# Tuning a nanobody against a pectinesterase inhibitor domain

The target is a pectinesterase inhibitor domain-containing protein from Apioideae.

Target sequence: MASNMYQHLARVWLVMAMIGLFASATEAFGNNRFCKTSDYKQICNLMVKDANNWHDATRNAIQSSIDVAVTLQKMTPTLDKALGRLPGNSKDSTTSTCKETFDNTVDDLKQCLKFLDNNDTASLNIHLSAATSVTDCQDAFQESGAELPPRVAKITEELSKYVSNCLAVSEQT

Starting nanobody, numbered sequentially along the chain: QVQLQESGGGLVQAGGSLRLSCAASGSTKIFVVMGWYRQAPGKQREFVAISLLASTFYAGSVKGRFTISRDNAKNTVYLQMNSLEPEDTAVYYCNVFNGASEYWGQGTQVTVSA

Here is the predicted structure of the unmutated complex.
């Protein structure tokens, strides 16, 4: 369809970009613009996938975070083993805190999808900010004197990066 | 509908290697969480490995011997299993999440003979 001249000029433009200002054009093309303020840009670019608008970028980031949060939620039953030497009331309190933390994080992120679909950016930002409390389970283990299983601790830390990216993306309206 | 196709299982001697593959198809191009679980006869299904977008996590019993990897363009997750031991004998299941929904493969048998 395009003439051979247009294809030749496009190739010349790409070569000139490589020689002169290619780094700026390549960075814009290789980095999603909705991730520019992210502290975790590699993860952010993967989370937003190929989105080219704010709504899709924000939705993809939230969906990615939900997938990780549900993974943590499903690990809640395995925490009883790690608490097995605690007194029963301390064990129940720690287990309850972790269940509530992961359930609330999943619920907040799912509500963010609903607020996004309704163009309610104020509620979106409030619930994204609330989802940053995903570390409450780790704090409860530390207070009880038990050690959070390393896999749960590491995935919780990763989820915190995903939620941070949701905030960074959503702020790029 | 997400569909998972596992392959690469089989019979291998102790010390040997196998590579499992799980290809996912459906409406989602990239799954954020992909993983492997296993179940030996008479035992509960246990975690083997999970891949997030940029990070991986392993059960202690397989760390250093097994490597999870992914190809996002193909929506495929792999499990490279080296230095196999008879205790690794199990049905291996692929697991992915798509938002609120969890999907499991039908499983592939891995048998490690002494």
């Amino acid at each position: 369809m395009a003439s051979n001249m247009y294809q030749h000029l496009a190739r010349v433009w790409l070569v000139m970009a490589m020689i002169g200002l290619f780094a700026s054009a390549t960075e814009a093309f290789g980095n999603n613009r909705f991730c520019k303020t992210s502290d975790y840009k590699q993860i952010c670019n993967l989370m937003v996938k190929d989105a080219n608008n704010w709504h899709d970028a924000t939705r993809n980031a939230i969906q990615s975070s939900i997938d990780v949060a549900v993974t943590l939620q499903k690990m809640t039953p395995t925490l009883d083993k790690a608490l097995g030497r605690l007194p029963g009331n301390s064990k129940d309190s720690t287990t309850s805190t972790c269940k509530e933390t992961f359930d609330n994080t999943v619920d907040d992120l799912k509500q963010c999808l609903k607020f996004l679909d309704n163009n309610d950016t104020a509620s979106l930002n409030i619930h994204l900010s609330a989802a940053t409390s995903v570390t409450d389970c780790q704090d409860a283990f530390q207070e009880s004197g038990a050690e959070l299983p390393p896999r749960v601790a590491k995935i919780t830390e990763e989820l915190s990066k995903y939620v941070s990216n949701c905030l960074a993306v959503s702020e790029q309206t | 509908q997400v569909q998972l196709q596992e392959s690469g299982g089989g019979l291998v001697q102790a010390g040997g290697s196998l590579r499992l593959s799980c290809a996912a198809s459906g409406s989602t191009k990239i799954f954020v969480v992909m993983g492997w679980y296993r179940q030996a006869p008479g035992k509960q299904r246990e975690f083997v490995a999970i891949s997030l977008l940029a990070s991986t996590f392993y059960a202690g019993s397989v760390k250093g011997r097994f490597t999870i990897s992914r190809d996002n363009a193909k929506n495929t997750v792999y499990l490279q299993m080296n230095s196999l031991e008879p205790e690794d004998t199990a049905v291996y299941y692929c697991n992915v999440f798509n938002g609120a929904s969890e999907y499991w493969g039908q499983g592939t048998q891995v048998t490690v003979s002494a």

Nothing here is measured: both the structures and the effects on binding are computer predictions.

## 1. L52M

Q: The binder's L52, in CDR2, rests against the target's V68 and E158. Is binding predicted to be tighter or looser after L52M?

A: Tighter, and this mutant becomes the baseline, the best design so far. M52 keeps E158 and trades V68 for the target's I155. Nearby, binder V33 reaches target T71, and binder F57 shifts from I155 to P150 and R151. Methionine is hydrophobic like leucine but longer and more flexible, which probably helps it settle between the target's helices.

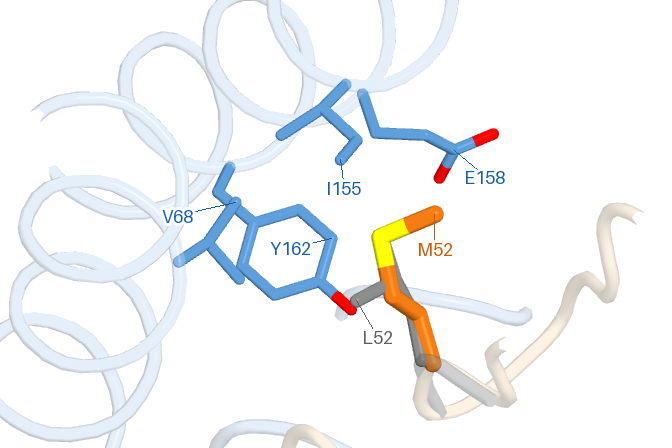
L52M near target V68, I155, E158 and Y162, with the old side chain in gray, the new one in orange and target residues in blue. In every panel, a dashed line is a polar contact in that particular model; the discussion ignores those that don't recur across predictions.

## 2. A100P

Q: In the binder's CDR3, A100 makes a backbone hydrogen bond to the target's D67. Is A100P expected to increase affinity?

A: No; a decrease is expected, and A100 stays. P100 loses the hydrogen bond and only grazes target V70 and K110. The likely reason is that proline has no backbone NH to offer a carboxylate, and its ring may also constrain the loop.

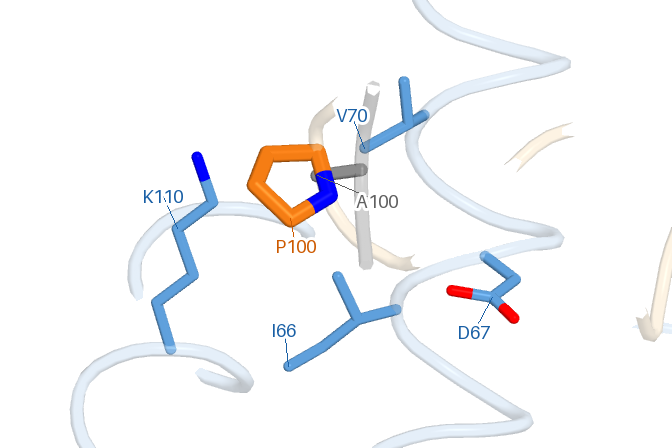
A100P with target I66, D67, V70 and K110.

## 3. F97I

Q: The binder's F97, also in CDR3, lies against target V70, T71 and K74. What verdict would you give F97I?

A: Very favourable; predicted binding goes up by a large margin, making this the new baseline. I97 keeps those partners and adds D67. Binder M52 moves off E158 and onto V68 and T71, while binder F57 returns from P150 and R151 to I155. A compact, branched side chain may fit this helix face better than a broad ring, letting its neighbours reseat too.

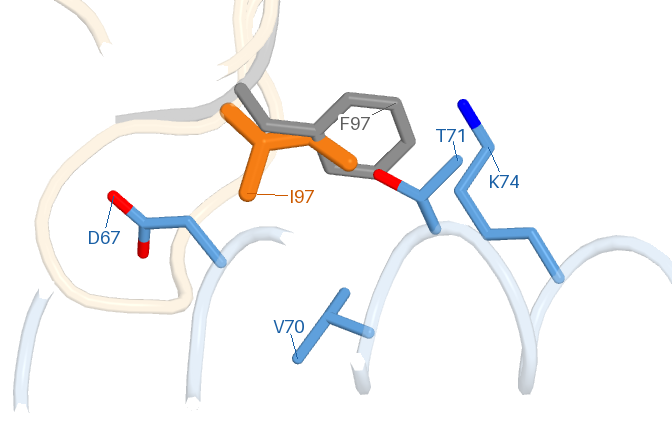
F97I with target D67, V70, T71 and K74.

## 4. I30L

Q: In CDR1, the binder's I30 leans on the target's K49 and hydrogen-bonds to it through the backbone. Is I30L expected to be affinity-enhancing or affinity-reducing?

A: Expected to be neither, so the baseline keeps I30. L30 still touches K49, though the hydrogen bond is gone. The two isomers offer similar hydrophobic surface, and the bond apparently adds little.

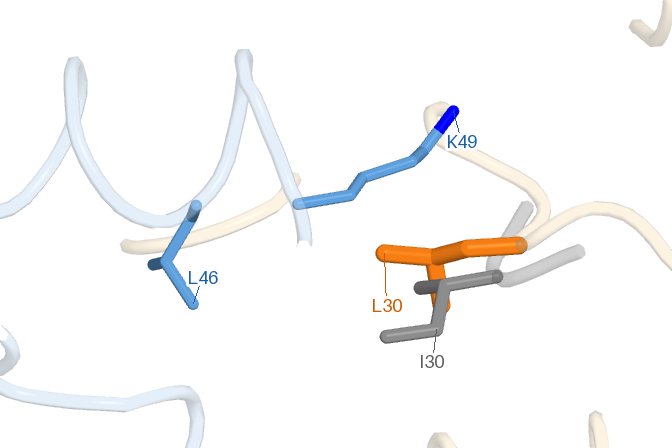
I30L with target L46 and K49.

## 5. L53I and G99S

Q: The binder's L53, in CDR2, nestles against target L46, M47 and Y162, and its G99, in CDR3, makes a backbone hydrogen bond to target D67. Suppose someone swapped in L53I and G99S. Would that be an upgrade?

A: No, a large predicted downgrade, and both are dropped. S99 keeps the D67 bond. I53 retains L46 and Y162 but exchanges M47 for I43, and the backbones of binder I53 and A54 now bond to target E158. Binder I97 slips off V70. Branching closer to the backbone may suit the hydrophobic patch around M47 poorly, but the paired substitutions prevent blaming either one.

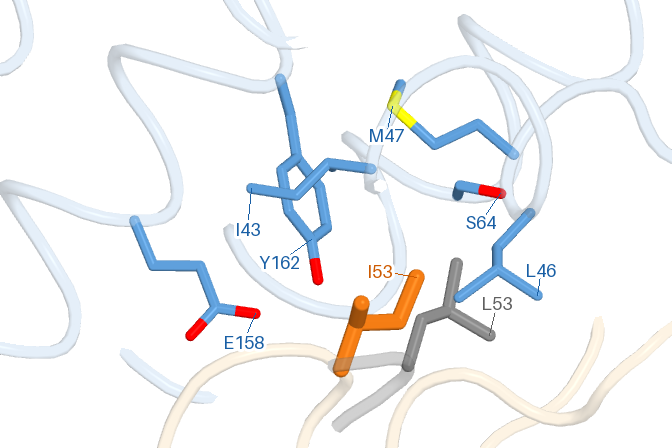
L53I with target I43, L46, M47, S64, E158 and Y162.

## 6. I30T

Q: The binder's I30 meets target K49 with both side chain and backbone. Is binding predicted to be tighter or looser after I30T?

A: Neither, really, and the baseline stands. The smaller, polar T30 hardly reaches K49 and lacks the backbone bond. Together with I30L, this suggests that contact with this target loop contributes little.

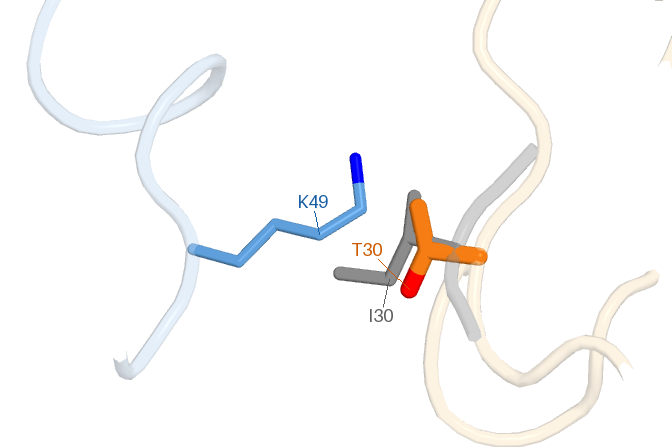
I30T with target K49.

## 7. V32W

Q: The binder's V32, in CDR1, sits against target S64 and D67. Is V32W expected to increase affinity?

A: No; a large decrease is expected, so valine stays. The mutant cannot be placed on the target with confidence, leaving no reliable new contacts to read. Plausibly, a space against the helix that suits valine has no room for tryptophan's double ring.

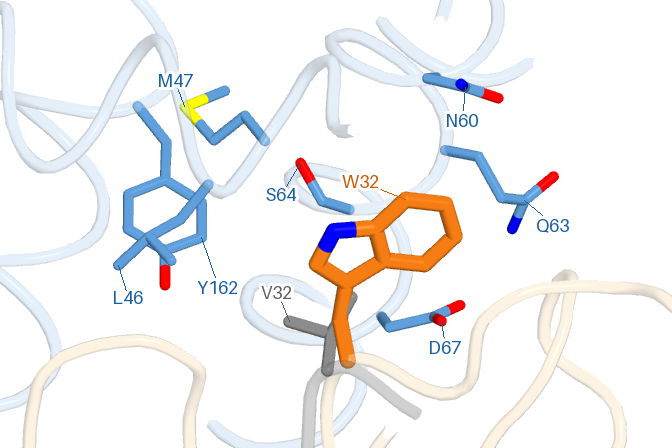
V32W with target L46, M47, N60, Q63, S64, D67 and Y162.

## 8. S55Y and N98D

Q: The binder's S55, in CDR2, hydrogen-bonds to target E158, while its N98, in CDR3, just brushes target D67. What verdict would you give S55Y with N98D?

A: Neutral; predicted binding is flat, and neither is kept. Y55 lies against E158 without the hydrogen bond, and D98 brings a negative charge close to the negative D67. Binder M52 and I97 both lose T71, and binder F57 slides from I155 to P150 and R151. The added aromatic surface might offset the lost bond and the repulsion, or each substitution may simply matter little.

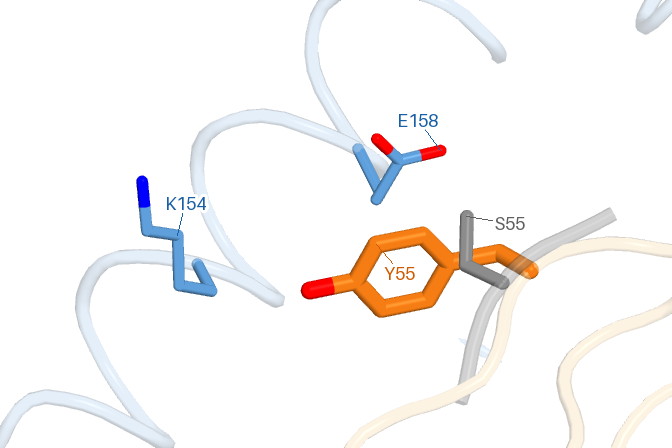
S55Y with target K154 and E158.

## 9. I97L and N98A

Q: The binder's I97 contacts target D67, V70, T71 and K74, and neighbouring N98 has only a glancing contact with D67. Is I97L with N98A expected to be affinity-enhancing or affinity-reducing?

A: Expected to be reducing, so the baseline is unchanged. L97 loses K74, while A98 remains as marginal as N98. Isoleucine's shape may fit here better than either leucine's or phenylalanine's. However, N98A could also contribute, perhaps by altering the loop's conformation.

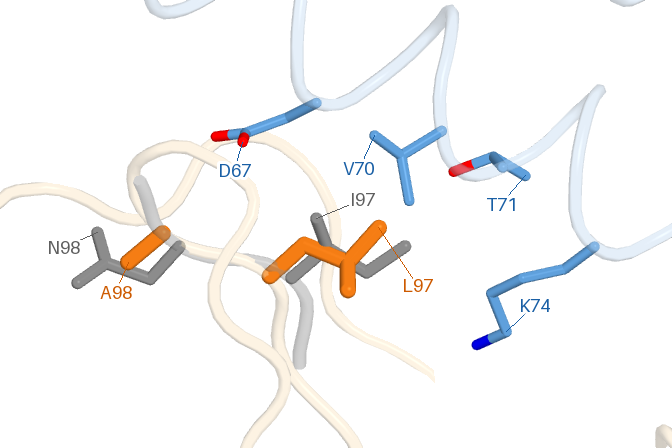
I97L and N98A with target D67, V70, T71 and K74.

## 10. F57Y and A100G

Q: The binder's F57, in CDR2, lies along target K154, I155 and E158, and its A100 bonds to target D67 through the backbone. Suppose someone swapped in F57Y and A100G. Would that be an upgrade?

A: Yes, a predicted upgrade, and both enter the baseline. Y57 keeps K154 and I155, adds R151 and hydrogen-bonds to E158, which binder M52 also touches again. G100 preserves the D67 bond. Tyrosine offers the same ring plus a hydroxyl suited to a carboxylate, while glycine retains the NH that proline lacks and may relax the loop. Either or both could account for the gain.

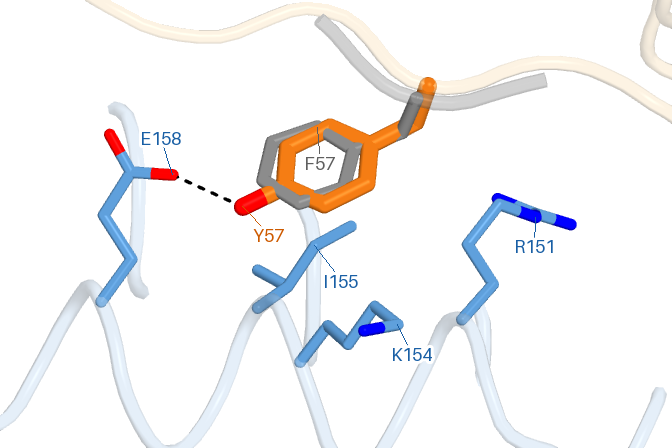
F57Y with target R151, K154, I155 and E158.

## 11. G99K

Q: The binder's G99 contacts target D67 through a backbone hydrogen bond. Is binding predicted to be tighter or looser after G99K?

A: Neither, really, so G99 remains. K99 keeps the bond and reaches target Q63, but forms no salt bridge with D67. The useful interaction here seems to come from the backbone.

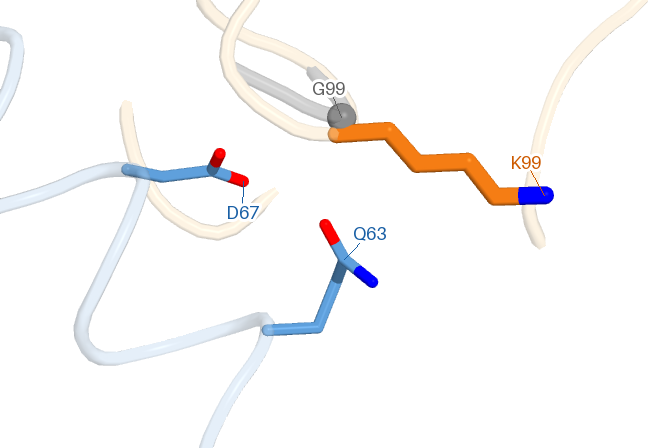
G99K with target Q63 and D67.

## 12. G99E and E102Q

Q: In the binder's CDR3, G99 bonds to target D67, and E102 lies against target K74 and forms a salt bridge with it. Is G99E with E102Q expected to increase affinity?

A: No; a steep decrease is expected, and neither is carried forward. No trustworthy binding arrangement emerges. Glutamine lacks the charge needed for the salt bridge, and glutamate at 99 would put an acid near D67. Both are plausible causes, and this mutant cannot separate them.

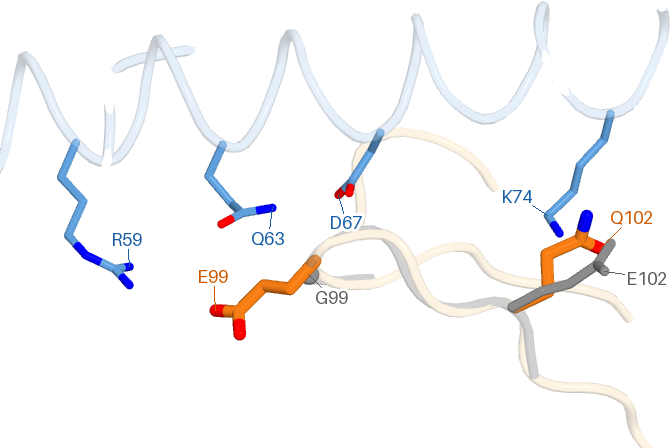
G99E and E102Q laid onto the baseline's pose, with target R59, Q63, D67 and K74.

## 13. G99A

Q: With only its backbone to offer, the binder's G99 hydrogen-bonds to target D67. What verdict would you give G99A?

A: Neutral; predicted binding is flat, and the baseline keeps glycine. A99 maintains the bond, though binder M52 loses target E158. Since alanine and lysine are both tolerated, the earlier losses involving position 99 probably do not come from merely adding a side chain.

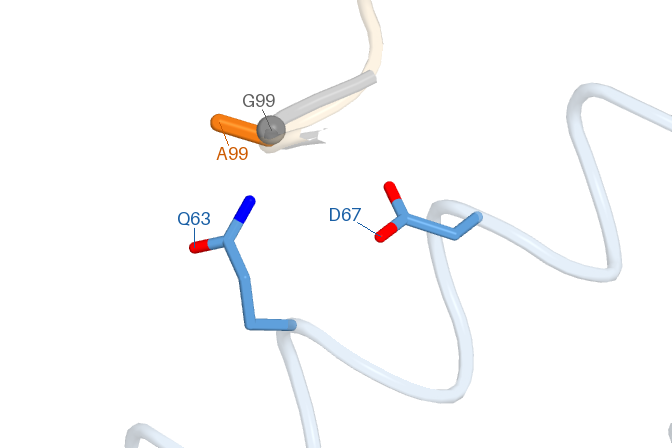
G99A with target Q63 and D67.

## 14. I30W and V33A

Q: In the binder's CDR1, I30 touches and bonds to target K49, and V33 rests on target D67 and V68. Is I30W with V33A expected to be affinity-enhancing or affinity-reducing?

A: Expected to be neither, and the pair is set aside. W30 spreads over target L46, K49 and D50, keeps the K49 bond and adds a hydrogen bond to the L46 backbone. A33 only skims T71, and binder M52 loses T71, I155 and E158. Gains at the edge may balance losses in the centre, although neither substitution is tested alone.

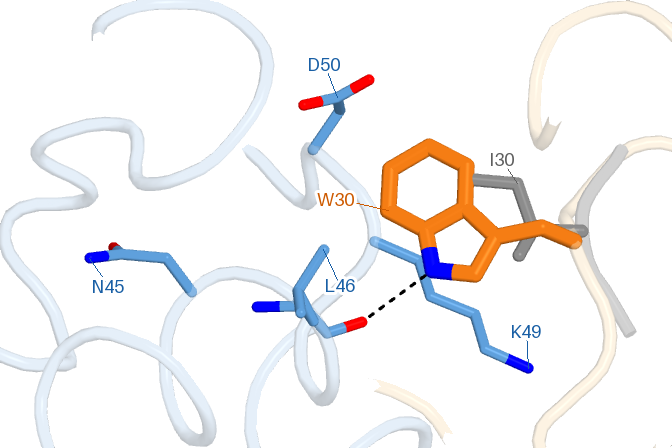
I30W with target N45, L46, K49 and D50.

## 15. E102A

Q: The binder's E102 lies against target K74 in a salt bridge. Suppose someone swapped in E102A. Would that be an upgrade?

A: No, a large predicted downgrade, so E102 stays. The modelled complex becomes too uncertain to read. This single substitution points to the glutamate as an anchor, probably through its charge. It also suggests that E102Q could explain the loss in mutant 12, without clearing G99E.

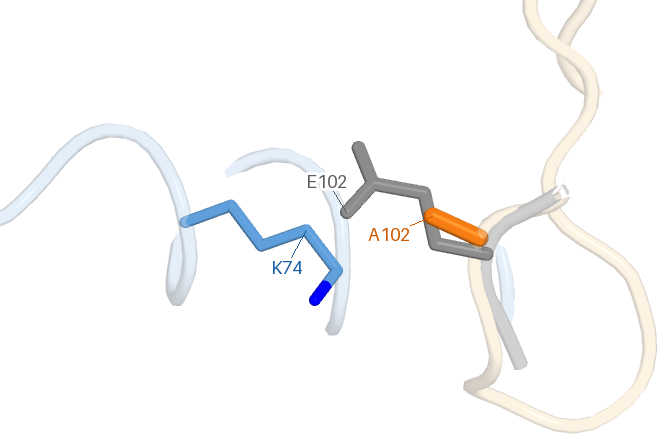
E102A laid onto the baseline's pose, with target K74.

## The final design

The best design overall is mutant 10, carrying L52M, F57Y, F97I and A100G. It is predicted to bind far better than the starting nanobody, with a confidently modelled interface.

Final sequence: QVQLQESGGGLVQAGGSLRLSCAASGSTKIFVVMGWYRQAPGKQREFVAISMLASTYYAGSVKGRFTISRDNAKNTVYLQMNSLEPEDTAVYYCNVINGGSEYWGQGTQVTVSA

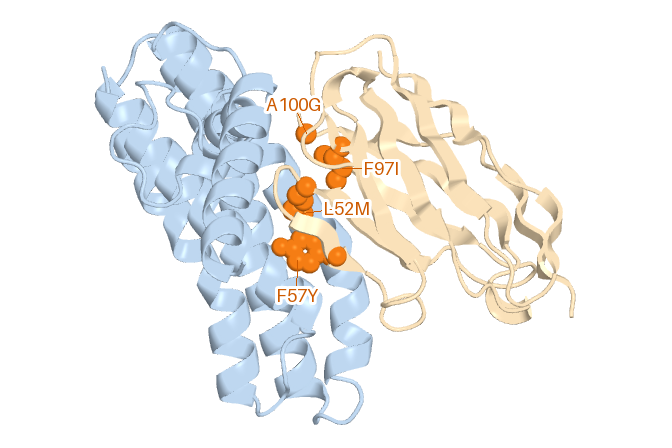
The whole final complex, with the target in pale blue, the binder in pale orange and the side chains that differ from the start as orange spheres.

## What this target wants from a binder

Along the target helix running from D67 to K74, the predictions favour isoleucine at binder position 97 against D67, V70 and T71, and glutamate at 102 opposite K74. Binder positions 99 and 100 should offer backbone NH groups to D67. Glycine serves at both, and 99 also accepts alanine or lysine.

In CDR2, they favour a flexible methionine at 52, spanning target V68, T71, I155 and E158, and retaining leucine at 53 against L46, M47 and Y162. Binder S55 and Y57 supply hydrogen bonds to target E158, though tyrosine's benefit is seen only alongside A100G. In CDR1, valine suits position 32, while 30 is permissive.

The predictions argue against tryptophan at binder position 32, proline at 100 and losing the acid at 102. The pairs L53I with G99S, I97L with N98A, and G99E with E102Q are also best avoided.